Side-chain replacements in an antibody Fv against a bacterial UPF0033 domain-containing protein

The target, a bacterial UPF0033 domain-containing protein or one domain of it: MSELKADEEIDLTGVPCPQNAARALLRLETMETGELLRIVIDDGEPIEQVPNSVTEEGHALRRRDQLGDGRWVLFIEVA

The starting Fv: VH: QVQLVQSGAEVKKPGASVKVSCKASGYTFTDAGISWVRQAPGQGLEWMGVIVDGENRKYAQKLQGRVTMTTDTSTSTAYMELRSLRSDDTAVYYCARLLPGRLDVWGQGTTVTVSS VL: DIQMTQSPSSLSASVGDRVTITCRASEDIFGYLSWYQQKPGKAPKLLIYAADKLHTGVPSRFSGSGSGTDFTLTISSLQPEDFATYYCQQSLSGKTFGQGTKLEIK

Backbone model:
Amino acid sequence: MSELKADEEIDLTGVPCPQNAARALLRLETMETGELLRIVIDDGEPIEQVPNSVTEEGHALRRRDQLGDGRWVLFIEVA
Amino acid sequence: QVQLVQSGAEVKKPGASVKVSCKASGYTFTDAGISWVRQAPGQGLEWMGVIVDGENRKYAQKLQGRVTMTTDTSTSTAYMELRSLRSDDTAVYYCARLLPGRLDVWGQGTTVTVSS
Amino acid sequence: DIQMTQSPSSLSASVGDRVTITCRASEDIFGYLSWYQQKPGKAPKLLIYAADKLHTGVPSRFSGSGSGTDFTLTISSLQPEDFATYYCQQSLSGKTFGQGTKLEIK
């Protein structure tokens, strides 16, 4: 898995569910099909719920990485 | 109660610009987007674009270059400006609150008439 | 842009009838479809989102179904207040509306 280049980024550290998923989905609505959104979220409930929410809406989870501090980075491809 | 209240009717000449306002109340303004939709007399709904987080915008291709959407979070107000008006821009212009996948609350509409 | 085609363009029906309106997308929109009702001189109102989810306050006689490219709005027992024009909208890309279906009550 080599380097992915995001078209947009959003840092949702500290944003609880479901507001984090809602903000991600709203940002995705302003992007074009095929673009990548890089999302930073907390461990725990966010990493369990946000990927499900965005993929349930038809977007593709291209990559999921855990950072050294425990947070997660998602790369979501806009459908 | 969530409410969107729009500015009043406008009459414009071709070539002019119009700026319609949409004041939101009853919710945290930054938790949702604002979409703009217009409807020419006797016609269907036409999506114009959306603004999210006051910065992230997407416009209908047909209007790209002629439309600008902005917000003022201190007044919970969204704006849509359409430039280089033509007679076929005559329509009722609506703002609507954007939640993921839906426009759940709509403004009352603003009639814009473009005539020579 | 994704084109949305509604069928029929208009229909007349009686109170109590079951009414079905369809919406077809020019490409797969999965379930990203919403339905709106608009009465003359009024702003549209949201009825259904995510293809089959009923918006708060909407009567249960309204229902939505479909996925992919073919979607249906159903009114199970038509009421006099359901006279309106109905629009579908895809929410995937470009957010385009269908051309509308005018429902007249006999």
């Amino acid at each position: 898995m080599s380097e992915l280049k995001a078209d947009e980024e959003i840092d949702l550290t500290g944003v609880p569910c479901p507001q984090n998923a809602a903000r991600a989905l709203l940002r995705l609505e302003t992007m074009e099909t095929g673009e990548l959104l890089r999302i930073v979220i907390d461990d725990g409930e966010p990493i369990e719920q946000v990927p499900n929410s965005v993929t349930e809406e038809g977007h593709a989870l291209r990559r999921r990485d855990q950072l050294g501090d425990g947070r997660w980075v998602l790369f979501i491809e806009v459908a | 109660q969530v409410q969107l209240v729009q500015s009043g009717a406008e009459v414009k000449k071709p070539g002019a610009s119009v700026k319609v306002s949409c004041k939101a109340s009853g919710y945290t303004f930054t938790d949702a987007g604002i979409s703009w939709v217009r409807q020419a007399p006797g016609q269907g709904l036409e999506w114009m674009g959306v603004i999210v987080d006051g910065e992230n915008r997407k416009y209908a291709q047909k209007l790209q270059g002629r439309v600008t959407m902005t917000t003022d979070t201190s007044t919970s107000t969204a704006y849509m400006e359409l430039r280089s008006l033509r007679s076929d821009d005559t329509a009722v212009y609506y703002c609507a609150r954007l939640l993921p996948g839906r426009l759940d609350v709509w403004g009352q509409g603003t009639t814009v008439t473009v005539s020579s | 842009d994704i084109q949305m085609t509604q069928s029929p363009s208009s229909l007349s029906a009686s109170v109590g009838d079951r009414v079905t309106i369809t919406c077809r997308a020019s490409e797969d929109i999965f379930g990203y479809l919403s339905w709106y009702q608009q009465k003359p001189g009024k702003a549209p109102k949201l009825l259904i989102y995510a293809a089959d989810k009923l918006h708060t306050g909407v009567p249960s006689r309204f229902s939505g179904s479909g996925s992919g490219t073919d979607f249906t709005l159903t009114i199970s027992s038509l009421q006099p207040e359901d006279f309106a024009t109905y629009y579908c909208q895809q929410s995937l890309s470009g957010k385009t509306f269908g051309q509308g279906t005018k429902l007249e009550i006999k």

The site centers on a helical stretch of the target carrying Ala22, Leu25, Leu26, Arg27, Glu29 and Thr30. Around it lie the loop from Met31 to Thr33, helical Glu57 with the following Gly58 and His59, Glu8 on a strand, and the terminal Ala79. Binder residues are marked VH or VL and numbered sequentially along each chain; unmarked residues belong to the target. All complexes here are computed models, and the binding outcomes are predictions drawn from them, not measurements. Each mutant is built on the running best and compared with it.

The first mutant combines VH Gly33Ala in CDR-H1 with VH Asp53Ile in CDR-H2. The glycine only grazes Leu26, and the aspartate only grazes Arg27. The pair comes out far behind in the prediction and is dropped. No reliable complex emerges. Crowding near Leu26 or loss of a negative charge near Arg27 could be responsible, but this mutant cannot separate them.

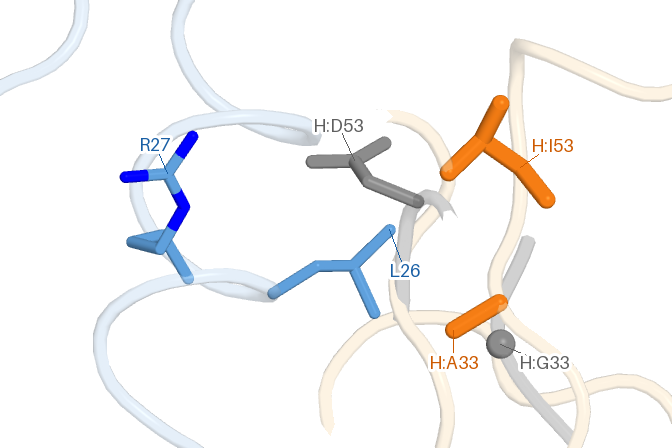
VH Gly33Ala and VH Asp53Ile near Leu26 and Arg27, with old side chains in gray, new ones in orange and target residues in blue. Dashes in these pictures mark polar contacts in a single prediction; the description keeps to bonds found in a majority of the models.

VH Gly101Leu adds a side chain in CDR-H3, where the glycine's backbone hydrogen-bonds to Glu29. It is predicted to be tolerated, ranking about level, and the running best stands. The leucine keeps the bond, which needs no particular side chain, and rests against Glu57. There seems to be room here, but little reward for filling it.

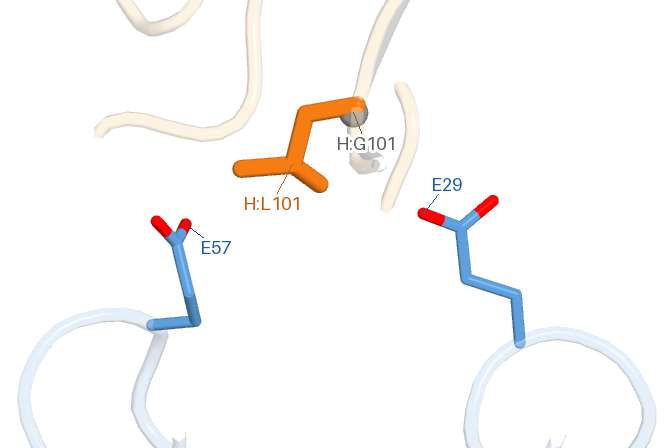
VH Gly101Leu with Glu29 and Glu57.

VH Asp31Trp and VH Val52Trp come together. The aspartate has only slight contact with Leu26, while the valine sits against Leu26 and Thr30. The mutant is strongly disfavored by the calculation and is set aside. Its placement on the target is uncertain. An indole may not fit where valine already meets the helix, although either tryptophan could be at fault.

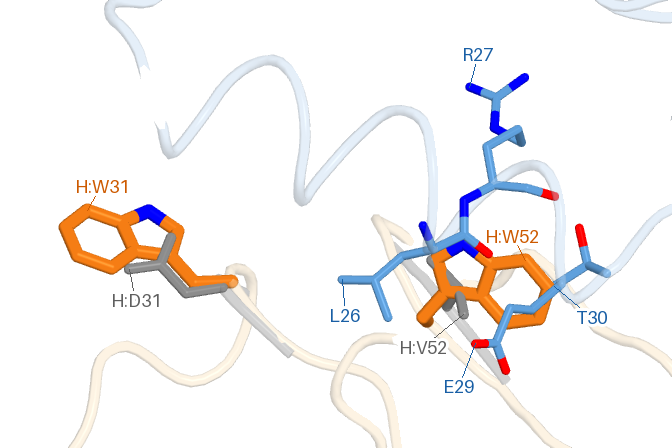
VH Asp31Trp and VH Val52Trp laid onto the earlier design's pose, with Leu26, Arg27, Glu29 and Thr30.

Another mutant pairs VH Lys58Thr with VL Tyr32Leu. The lysine, in CDR-H2, lies against Thr30. The tyrosine, in CDR-L1, leans on Glu57 and hydrogen-bonds to the backbone of Glu56, Glu57 and Gly58. The combination ranks worse and is not kept. The threonine still touches Thr30 and bonds to its backbone, the leucine retains only the packing on Glu57, and VH Asn56 gains a hydrogen bond to Arg27. Losing either the positive charge on this acidic surface or the tyrosine's bonds might explain the result.

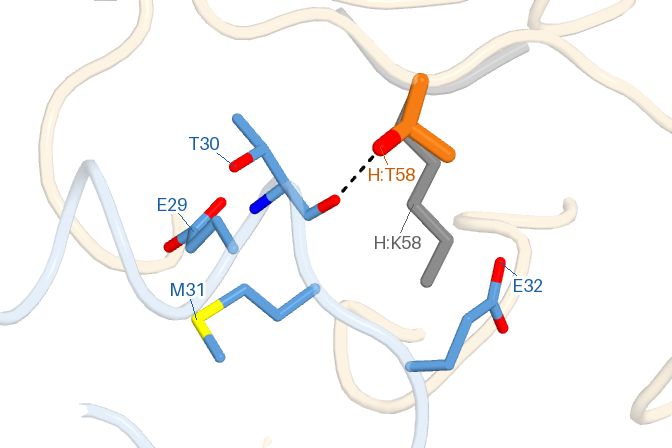
VH Lys58Thr with Glu29, Thr30, Met31 and Glu32.

VH Gly33Ile puts a branched hydrocarbon side chain on the glycine at the edge of Leu26. It is predicted to be severely damaging, so the glycine stays. The Fv finds no dependable pose. Although a hydrophobic group would seem to suit a target leucine, the space may be too tight, or the loop may depend on glycine's backbone freedom.

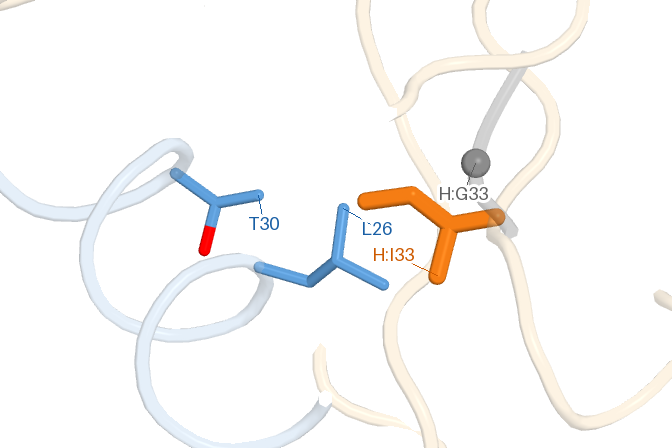
VH Gly33Ile with Leu26 and Thr30.

VL Tyr32Leu is now tried alone, removing the ring that packs on Glu57 and bonds to the backbone from Glu56 to Gly58. It comes out ahead in the prediction and becomes the running best. The leucine keeps the packing and none of the hydrogen bonds, so the contacts do not explain the gain; a smaller residue may let the Fv settle more easily. The result also points to VH Lys58Thr as the liability in the earlier pair.

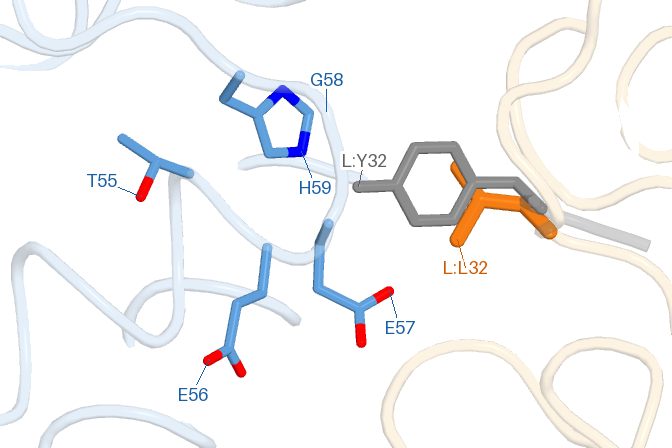
VL Tyr32Leu with Thr55, Glu56, Glu57, Gly58 and His59.

VH Pro100Arg replaces the CDR-H3 proline that nestles against Ala22, Leu25 and Leu26. The calculation disfavors it, and the proline is retained. Of those partners, arginine keeps only Leu25. VH Asn56 also leaves Arg27, VH Leu98 leaves Leu26, and the bond from VH Gly101 to Glu29 disappears. The proline probably both covers this nonpolar patch and braces the loop.

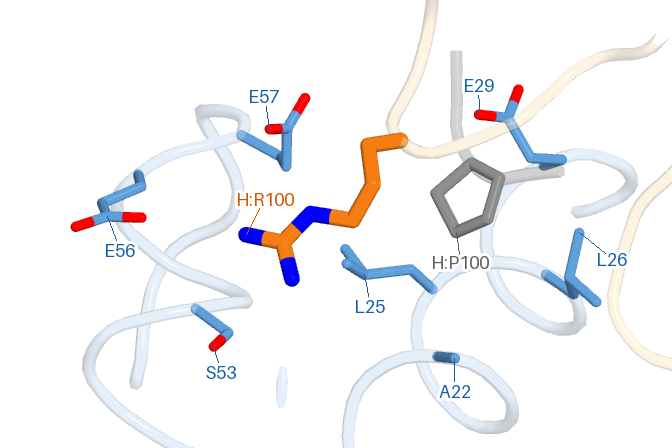
VH Pro100Arg with Ala22, Leu25, Leu26, Glu29, Ser53, Glu56 and Glu57.

VH Gly33Ser offers a small polar side chain where the glycine skims Leu26. It ranks far worse and is discarded. Serine makes the same marginal contact, which leaves the drop unexplained by the contacts. Taken with the isoleucine and the alanine-containing pair, it suggests that even a small side chain disturbs the loop or its packing.

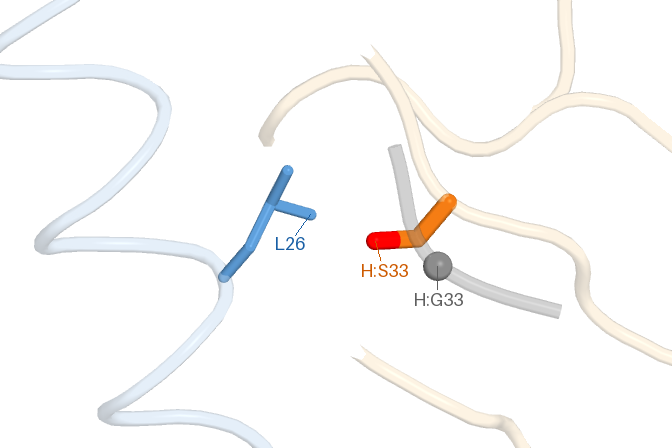
VH Gly33Ser with Leu26.

VH Asn56Asp is combined with VH Gly101Leu. The asparagine, in CDR-H2, rests on Arg27 and Thr30, and the glycine supplies the backbone bond to Glu29. This mutant falls far behind in the prediction, leaving the running best unchanged. No trustworthy binding mode is found. Since the leucine was tolerated in the starting design, suspicion falls on the aspartate, though it is not tested alone. Its charge might suit Arg27 but be repelled by nearby Glu8.

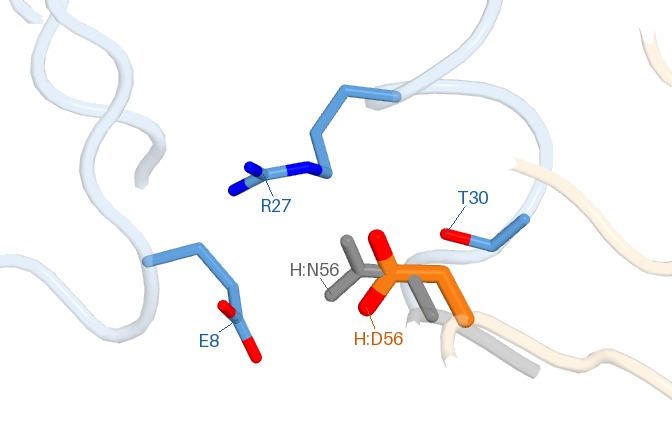
VH Asn56Asp with Glu8, Arg27 and Thr30.

VH Pro100Glu brings an acid to the proline's seat on Ala22, Leu25 and Leu26. It is predicted to be highly damaging and is not carried forward. The glutamate leaves the patch and merely brushes Glu57, and VH Asn56, VH Leu98 and VH Gly101 lose the same contacts as with arginine. Beyond the loss of the ring, repulsion from the neighboring target glutamates may add to the cost.

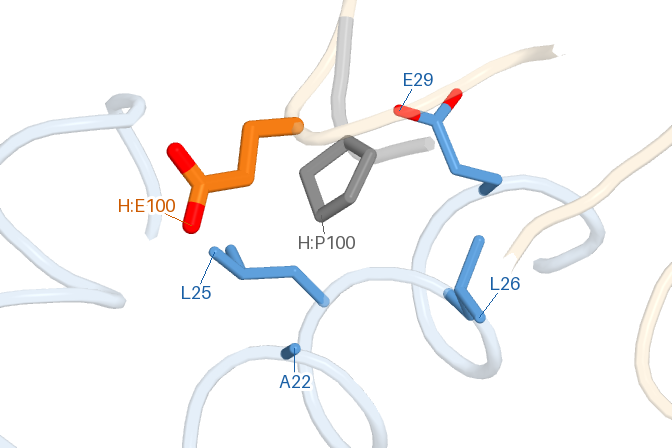
VH Pro100Glu with Ala22, Leu25, Leu26 and Glu29.

VH Ala32Asp and VH Asn56Tyr are introduced together. The alanine, in CDR-H1, hardly reaches Leu26, whereas the asparagine lies across Arg27 and Thr30. The pair is favored by the calculation, and both replacements enter the running best. The aspartate remains peripheral. The tyrosine keeps the packing and adds a hydrogen bond to Arg27, while VH Lys58 gains one to the backbone of Met31. A broad, uncharged ring with a hydroxyl plausibly suits the arginine, but neither replacement can be credited alone.

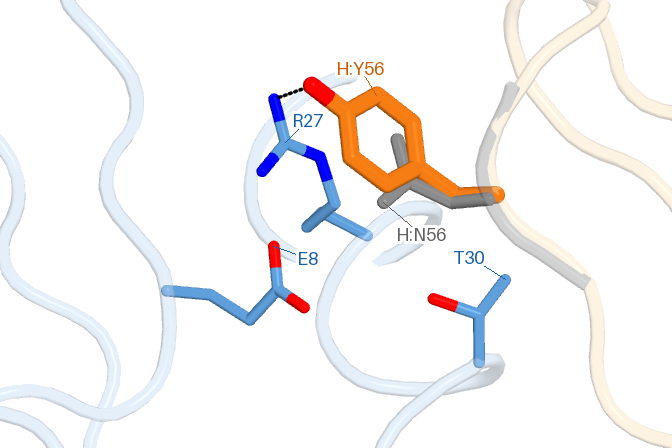
VH Asn56Tyr with Glu8, Arg27 and Thr30.

VH Val52Tyr enlarges the valine that fits against Leu26 and Thr30. It ranks much worse, and the valine stays. The model cannot place the Fv with confidence. Like the earlier mutant with tryptophan here, this suggests a space too shallow for an aromatic ring.

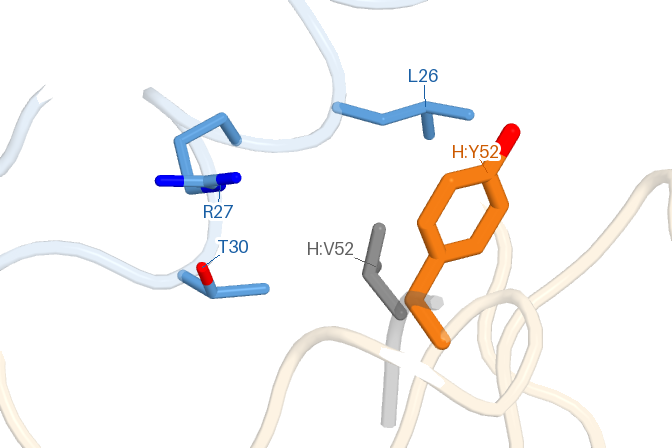
VH Val52Tyr with Leu26, Arg27 and Thr30.

VH Lys58Leu replaces a lysine that, in the running best, lies along Thr30, bonds to the backbone of Met31 and forms a salt bridge with Glu32. The mutant is heavily disfavored by the calculation and is dropped. It yields no credible pose. Leucine can make neither polar interaction, and threonine also appeared costly here, so the position probably needs both reach and positive charge.

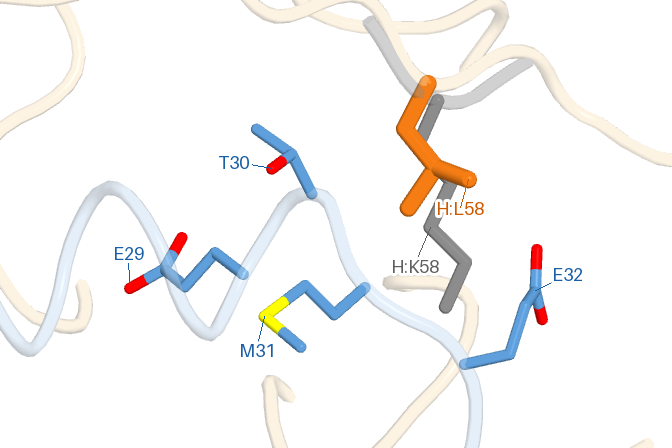
VH Lys58Leu laid onto the earlier design's pose, with Glu29, Thr30, Met31 and Glu32.

VH Pro100Ala swaps the ring lying on Ala22, Leu25 and Leu26 for a methyl group. It comes out far behind in the prediction, so the proline remains. Alanine misses the patch and has only glancing contact with Glu57, and VL Phe30 loses its contact with Gly58. Unwanted charge therefore cannot be the whole story at this position; proline's shape and rigidity appear to matter.

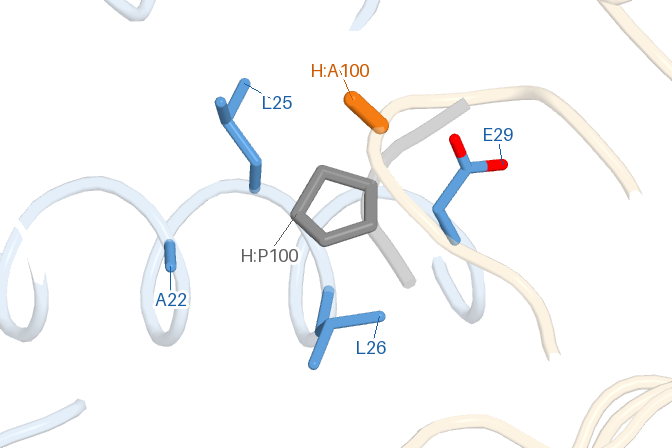
VH Pro100Ala with Ala22, Leu25, Leu26 and Glu29.

VL Leu32Asn puts an amide in place of the leucine resting on Glu57. It is predicted to be advantageous and becomes the running best. The asparagine hydrogen-bonds to the backbone of Glu57, although VH Leu98 no longer packs on Glu29. It may combine the compactness of leucine with some of the original tyrosine's backbone bonding.

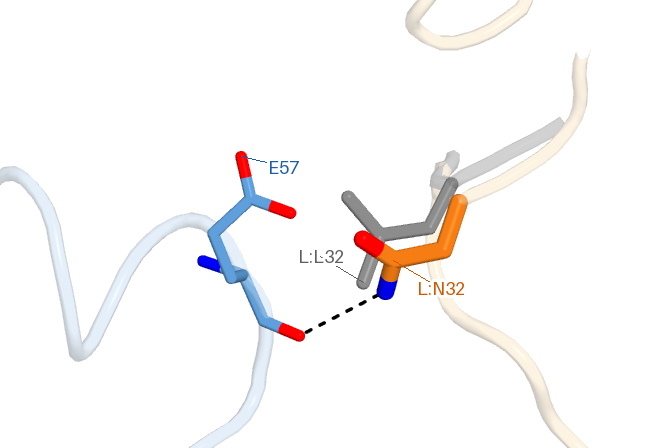
VL Leu32Asn with Glu57.

That mutant is the best design overall. It differs from the start by VH Ala32Asp, VH Asn56Tyr and VL Tyr32Asn, ranks far better in the prediction, and has a confidently modeled interface.

The final Fv: VH: QVQLVQSGAEVKKPGASVKVSCKASGYTFTDDGISWVRQAPGQGLEWMGVIVDGEYRKYAQKLQGRVTMTTDTSTSTAYMELRSLRSDDTAVYYCARLLPGRLDVWGQGTTVTVSS VL: DIQMTQSPSSLSASVGDRVTITCRASEDIFGNLSWYQQKPGKAPKLLIYAADKLHTGVPSRFSGSGSGTDFTLTISSLQPEDFATYYCQQSLSGKTFGQGTKLEIK

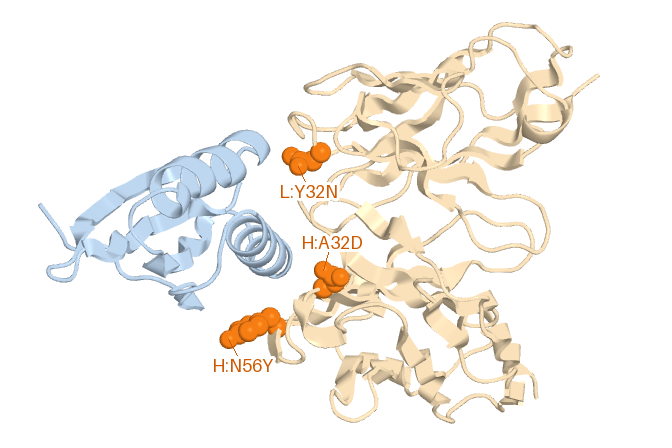
The final complex, with the target in pale blue, the binder in pale orange and side chains that differ from the start as orange spheres.

Against this target, the predictions favor compact nonpolar side chains on the helix: VH Pro100 over Ala22, Leu25 and Leu26, and VH Val52 against Leu26 and Thr30, with VH Leu98 also meeting Leu26. Around that core they favor a long positive residue, VH Lys58, reaching Met31 and Glu32, and a small hydrogen-bond donor, VL Asn32, at the Glu57 backbone. VH Tyr56 at Arg27 is favored in company with VH Asp32. Glu29 is held by the backbone of VH Gly101 and a salt bridge from VL Lys95, while VL Phe30 and VL Leu92 rest on Gly58 and Ala79; none of these three VL residues is varied.

The calculations argue against adding a side chain at VH position 33, placing aromatic bulk at VH position 52, or replacing VH Pro100 or VH Lys58, and less certainly against an acid at VH position 56. Extra contacts alone do not ensure a better prediction, and the fit of each side chain to its space appears to count for more.